The surface this binder covers is a patch of short strands and loops, with nonpolar side chains and exposed backbone in the middle and arginines and a lysine around the rim. It belongs to the ferredoxin subunit of 3-phenylpropionate/trans-cinnamate dioxygenase from Pseudomonadota, and the binder is an 80-residue helical miniprotein. Every structure and effect on binding here is a computed, presumably reasonable estimate, and none has been measured.

Target: MTAFRFALNSADLPPGKSKAVDLDGQSVLLCNVAGEVFAVENRCTHQGAELEGGRIRNGMIACPLHGVLFDVRTGCGKGPLGRVPLRTFAVQVVDGRIEVAGQSAVETA

Starting binder: PKHFSHLEIANIYLIYVFNNADDKTFAKFLKKFDKLEAEIEGNPGMSEKEQYKKMLEFRSMFLKVFPNVDEEELFEKFSQ

Predicted complex (target, then binder):
Amino acid sequence: MTAFRFALNSADLPPGKSKAVDLDGQSVLLCNVAGEVFAVENRCTHQGAELEGGRIRNGMIACPLHGVLFDVRTGCGKGPLGRVPLRTFAVQVVDGRIEVAGQSAVETA
Amino acid sequence: PKHFSHLEIANIYLIYVFNNADDKTFAKFLKKFDKLEAEIEGNPGMSEKEQYKKMLEFRSMFLKVFPNVDEEELFEKFSQ
């Protein structure tokens, strides 16, 4: 049911890096954590800064503005400063292509 | 000035550790922070005094690694 779309070549997202892509007007941040790729909305829920460029370590990304930490696998913020979670997106890697699923909740709700 | 809860104070220290310590040190602080958060949020009857005591234990651990940090400056960044 979920439609995957091409987002980025995996060669363009090395381990420990992030890259924002636009998918139908939604800015999605792809994050490579030790060779595994995750996708979250590219907007910090604390004060709305873009997350692209934030440091990634231990499965978390730090917002560049204040450093609020979010788990890229779940979207959950660490601690009360990140109370509102990030939206997450399904990801697969096929033949060196990173693909992101359209929003199942958006399509069915 | 903004007033931070005890858990928010610990969160700010954790953010500083994330940006200023190695992965091993951050992992130690993350584990301790998760325990602190679970204790405070999992026990709504915990007094403010007990929460403060637990936050001070976290702060003490932080200051052993970063004894020269300007805490006033650190917390002022989160008031903007």

At the outset, the binder's helix 1 runs from target P80 and L81, across G67 and L69, to R55 and R57. Helix 2 lies alongside, against target R57, M60 and K78, and helix 4 reaches target H66. Each step alters the working design, the best so far, and is judged against it. Substitutions always refer to the binder.

The first step, N11Q+D23Q, makes the modelled interaction weaker. In helix 1, glutamine keeps the asparagine's hydrogen bonds to the backbone of target K78 and L81, though it leaves P80. In helix 2, D23Q gives up a salt bridge with target R57, and that lost charge pairing seems the likelier cost.

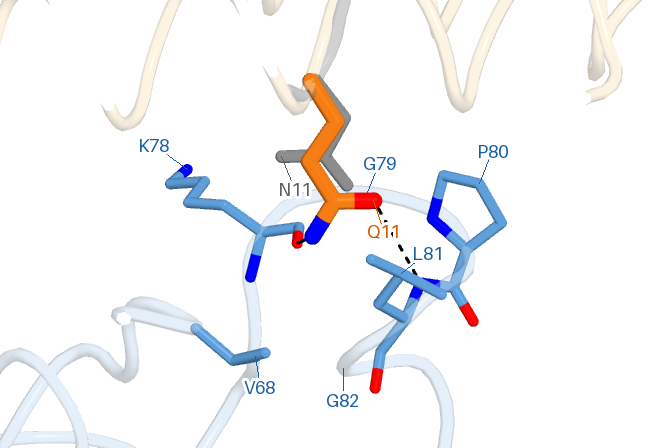
N11Q beside target K78, G79, P80 and L81, with the old side chain gray, the new one orange and target residues blue. These views use one predicted model apiece and draw its polar contacts as dashes; the text goes by what most predictions agree on, which may be fewer bonds.

F18L+D34S is predicted to be severely damaging. The binder's F18, in helix 1, sits among target R55, R57, M60, A62 and L69, and the smaller leucine no longer reaches M60. Serine, in helix 2, reduces the salt bridge with target K78 to a hydrogen bond. Either could contribute.

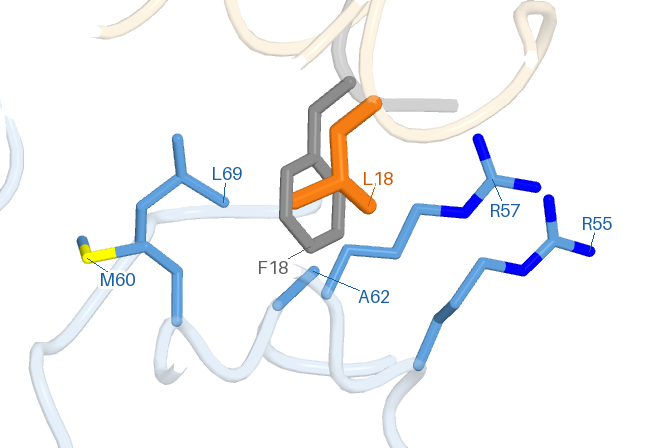
F18L among target R55, R57, M60, A62 and L69.

With E8R+A21Q, the modelled interaction is essentially unchanged. Arginine in helix 1 keeps the contact with target P80 and adds L81. Loop position 21 binds target R57 through its own backbone, which glutamine does as well as alanine. New polar contacts from helix 2 may offset the hydrogen bonds lost at binder N11. The starting sequence remains the working design.

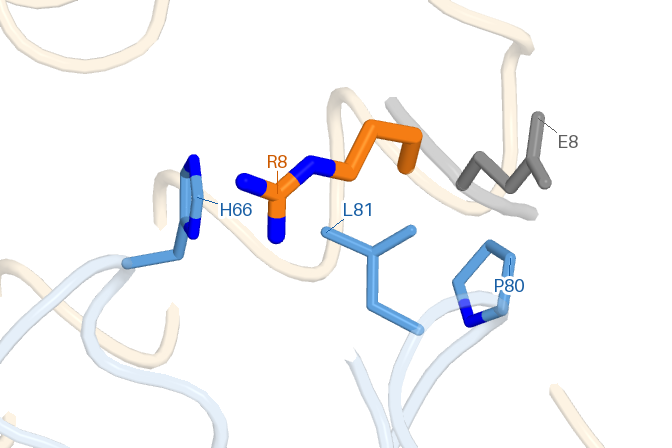
E8R near target H66, P80 and L81.

Next comes N11D+L30Q, and the modelled interaction weakens. Aspartate, lacking an amide to donate, keeps the hydrogen bond to the backbone of target L81 but loses that to K78. Glutamine in helix 2 stays against target K78 while giving up the leucine's contact with M60. The effects cannot be separated.

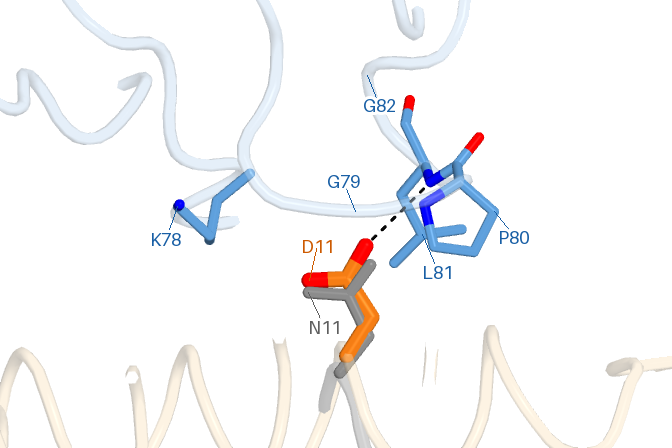
N11D along the target loop from K78 to G82.

The pair N11S+F78H is predicted to be tolerated, though it is not kept. Serine is too short to retain the asparagine's hydrogen bonds, and histidine in helix 4 only grazes target H66 and L81, where phenylalanine rested. Binder E37 gains a hydrogen bond to the backbone of target G79, but the contacts hardly explain so little change.

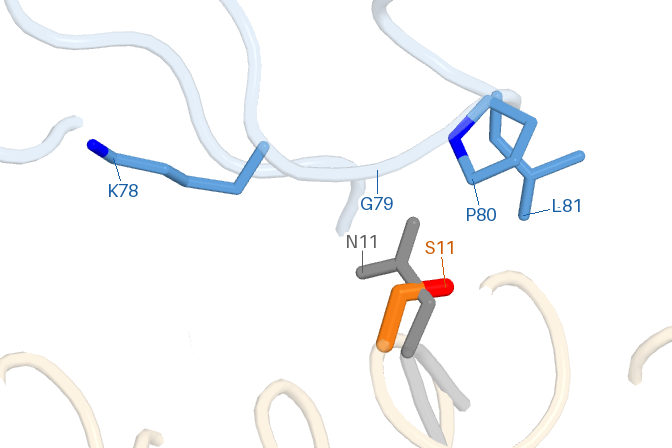
N11S facing target K78, G79, P80 and L81.

F18Y+D34N leaves the modelled interaction about where it was. Tyrosine preserves the ring's contacts and adds hydrogen bonds to the backbone of target R55, R57 and M60. Asparagine trades the salt bridge with target K78 for a hydrogen bond. A gain and a loss may be cancelling, and neither substitution is carried forward.

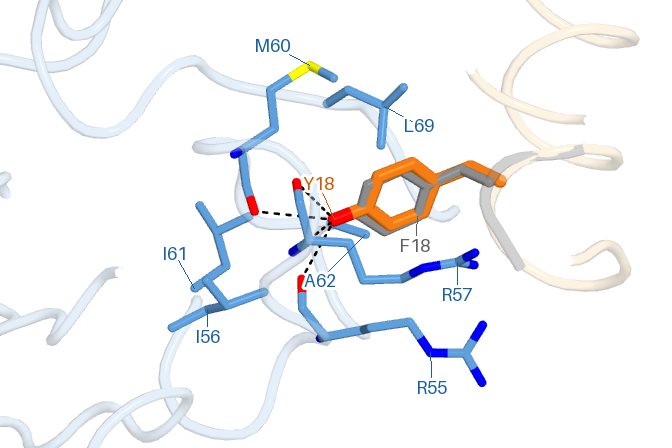
F18Y with target R55, R57, M60, A62 and L69.

For L7W+E37H, the prediction is a damaging effect. Tryptophan, early in helix 1, finds only target P80, as leucine did, and histidine in helix 2 loses the glutamate's faint contact with target G79 and P80. Binder N11 also lets go of target G79, P80 and L81, suggesting that this end of the interface is unsettled.

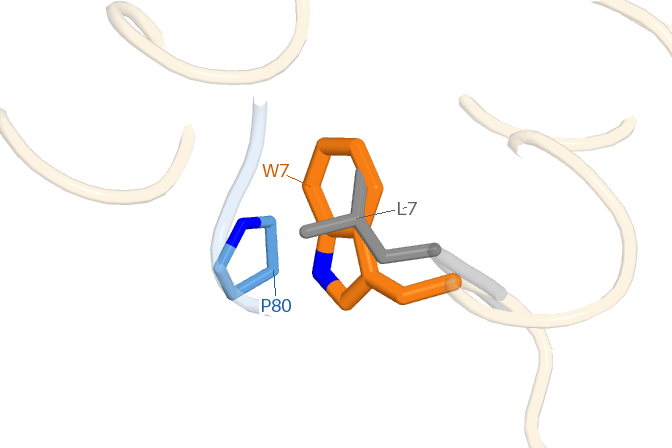
L7W at target P80, with the old binder laid onto the new pose.

Under E8N+D23V, the modelled interaction gets much weaker. Asparagine touches target P80 just as glutamate did, but valine cannot pair with target R57, and binder L30 comes away from target M60. As with D23Q, removing the carboxylate is the more plausible cause.

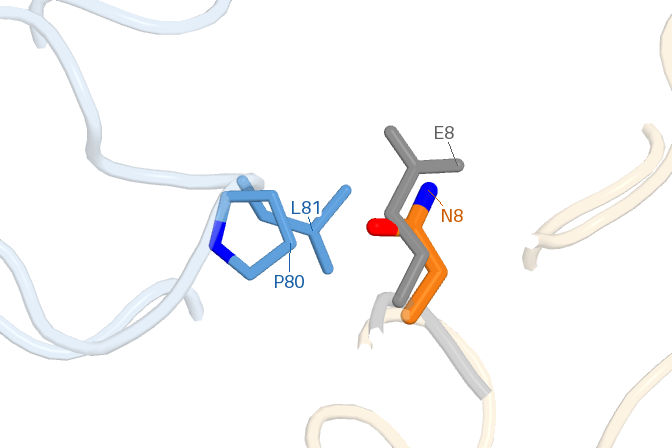
E8N beside target P80 and L81.

F18M+D23E makes no appreciable difference to the modelled interaction and is set aside. Long, flexible methionine loses target M60 but reaches I56, so it may fill the site adequately. Glutamate lies against target R57 without the aspartate's salt bridge, which hints that a nearby negative charge can suffice.

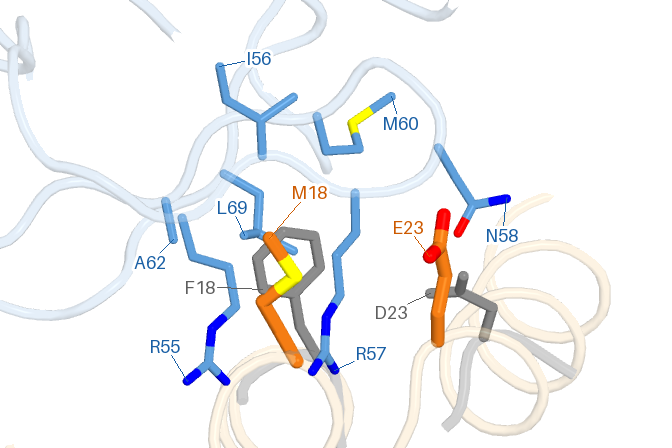
F18M and D23E around target R55, I56, R57, N58 and M60.

With N11E+K28I, the modelled interaction gets stronger, and this becomes the working design. Glutamate keeps the hydrogen bond to the backbone of target L81 but loses the K78 bond and the P80 contact. Position 28, in helix 2, has no lasting contact before or after. The contacts do not explain the gain. A more negative binder might suit the basic rim, although N11D, with a different partner, brought no benefit.

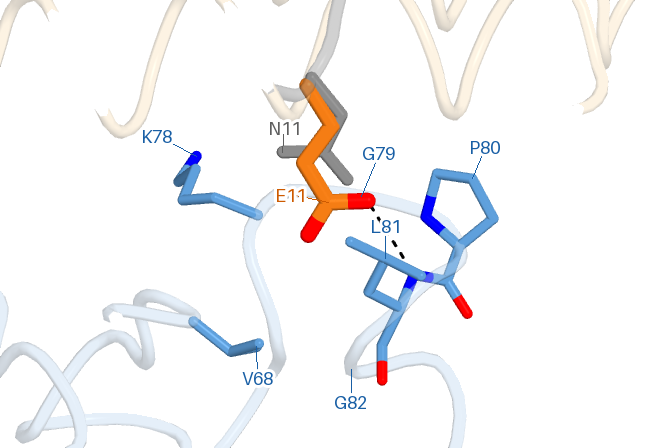
N11E next to target K78, G79, P80 and L81.

L14K+A21V is predicted to be strongly damaging. In helix 1, leucine only brushed target L69 and K78, whereas lysine hydrogen-bonds to the K78 backbone. Binder L30 and F33 both lose that target lysine, perhaps because the added positive charge displaces it. Valine keeps the backbone bond to target R57, though its branching could strain the loop.

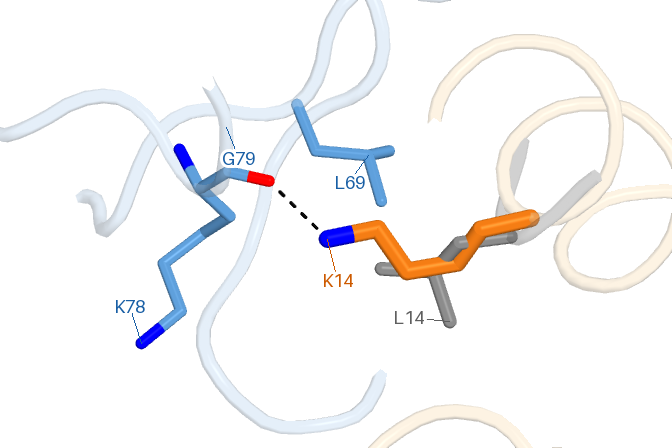
L14K near target L69, K78 and G79.

The modelled interaction weakens with D23F+E41P. Phenylalanine replaces the salt bridge to target R57 with a glancing contact. Proline removes the salt bridge that E41 makes with target R83 in the working design, and may also distort helix 2. Both substitutions take an acid away from an arginine.

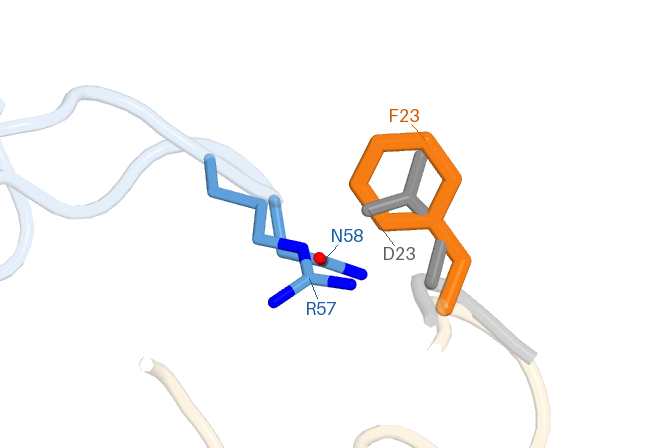
D23F beside target R57 and N58.

N19Q+L30E is predicted to be advantageous, and both substitutions enter the working design. At the end of helix 1, N19 had only a marginal contact with target R55, to which Q19 now makes a backbone hydrogen bond. Glutamate gives up target M60 but forms a salt bridge with K78. The neutral glutamine tried earlier made no such bridge, so the charge is a plausible contributor.

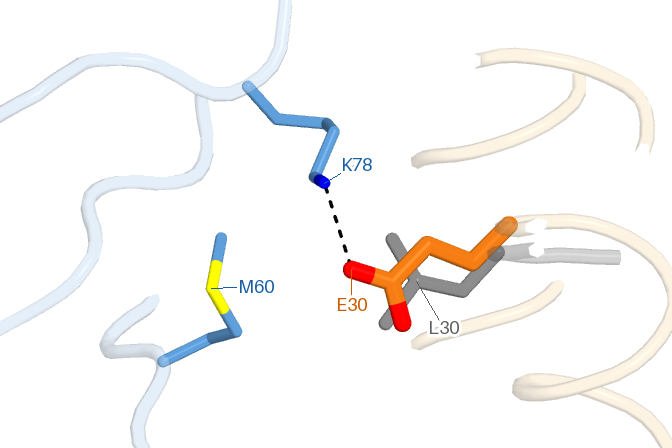
L30E with target M60 and K78.

E8F+I15K yields a weaker modelled interaction. Phenylalanine keeps target P80 and L81 but forfeits the salt bridge that E8 now makes with R83. In mid-helix 1, lysine exchanges target V68 for L69 and hydrogen-bonds to the H66 backbone. Placing a charge on this nonpolar strand probably costs more than the bond repays.

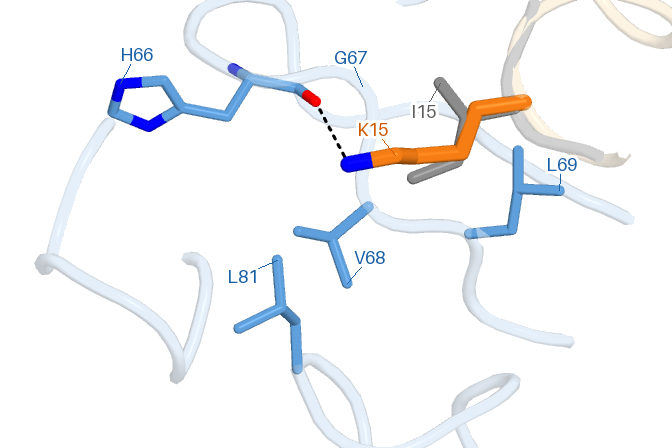
I15K over target H66, G67, V68 and L69.

On introducing F18V+F26Y, the modelled interaction becomes far weaker. Valine loses the ring's packing against target R55, R57, M60 and A62, retaining L69 and the backbone bond to R57. Tyrosine in helix 2 moves from target L69 to R57. As with F18L, a short, branched side chain appears to leave the site underfilled.

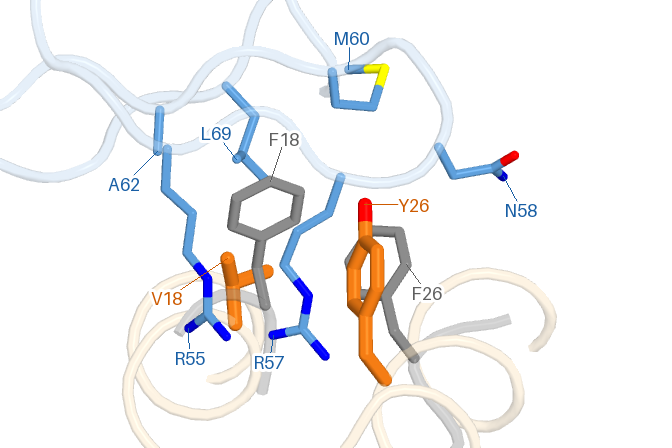
F18V and F26Y near target R55, R57, M60, A62 and L69.

The combination I15Q+F78Y is predicted to be damaging. Glutamine, like lysine before it, swaps target V68 for L69 and brings a polar group onto the strand. Tyrosine keeps the phenylalanine's contacts, adding target H46 and a hydrogen bond to the H66 backbone. Since the ring gains contacts, suspicion falls on the loss of isoleucine.

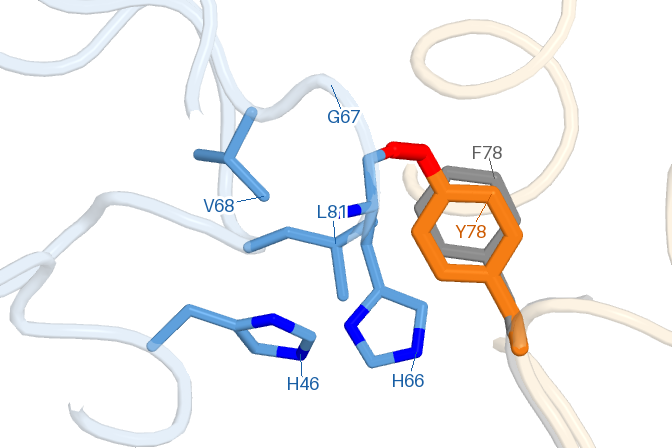
F78Y among target H46, H66 and L81.

F33V+K77Y makes the modelled interaction weaker. The helix 2 phenylalanine covered target K78 and G79, and valine reaches neither. In helix 4, tyrosine replaces a backbone hydrogen bond to target H66 with packing there and a bond to the L65 backbone. The uncovered target loop is the more evident loss.

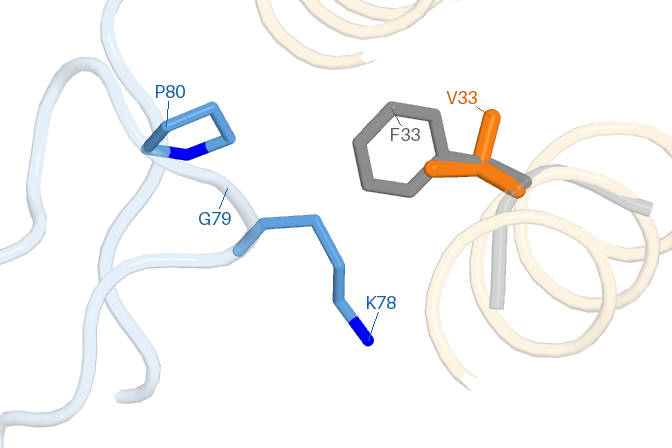
F33V opposite target K78, G79 and P80.

With F18W+F26W, the modelled interaction strengthens, and both substitutions are kept. W18 retains the phenylalanine's packing and extends to target I56, though the backbone bond to R55 goes. W26 rests on target M60 instead of L69, and binder D23 gains a hydrogen bond to target N58. The larger rings probably fill this region more completely, but neither can be credited alone.

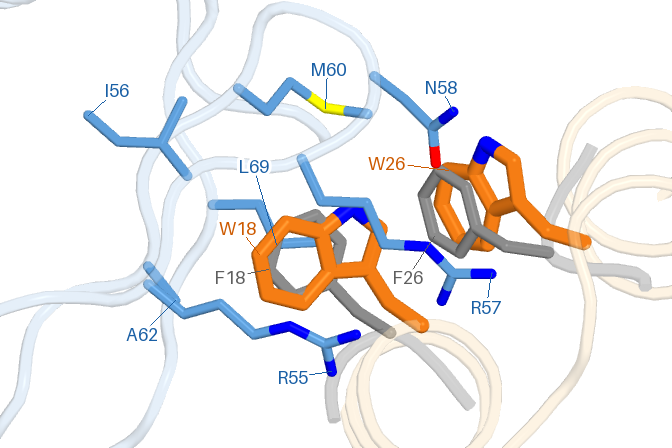
F18W and F26W with target R55, I56, R57, M60, A62 and L69.

That design is the best overall. It carries N11E+F18W+N19Q+F26W+K28I+L30E, its modelled interface is confident, and its predicted binding is far stronger than at the start.

Final binder: PKHFSHLEIAEIYLIYVWQNADDKTWAIFEKKFDKLEAEIEGNPGMSEKEQYKKMLEFRSMFLKVFPNVDEEELFEKFSQ

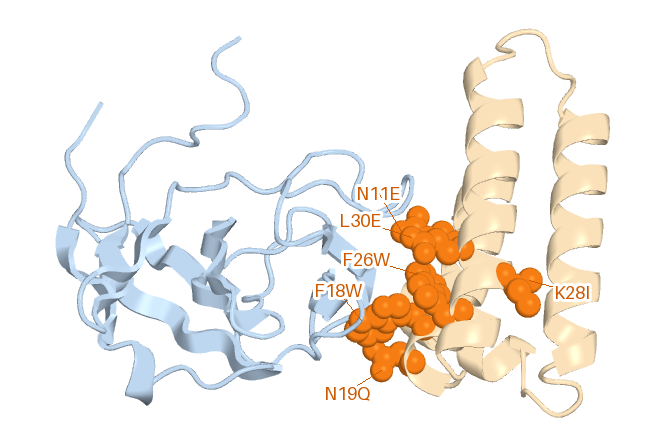
The final complex, target pale blue and binder pale orange, with side chains that differ from the start as orange spheres.

Because substitutions came in pairs, the preferences at single positions are inferences. The predictions favor a large side chain at binder position 18, ideally tryptophan, in the site formed by target R55, I56, R57, M60, A62 and L69, with a second tryptophan at 26 against M60. They also favor nonpolar cover from binder I15 over target G67 to L69, and from binder F33 over target K78 and G79.

Around the rim, the predictions favor acids: binder D23 for target R57, binder E30 and D34 for target K78, and binder E41 for target R83. Binder E11 bonds to the backbone of target L81, while binder Q19 and A21 use their own backbone to hold target R55 and R57. The predictions argue against leucine or valine at 18, uncharged residues at 23, lysine at 14, polar residues at 15, a small side chain at 33 and proline at 41. On this surface, an extra hydrogen bond does not appear to make up reliably for lost packing or a lost charge pair.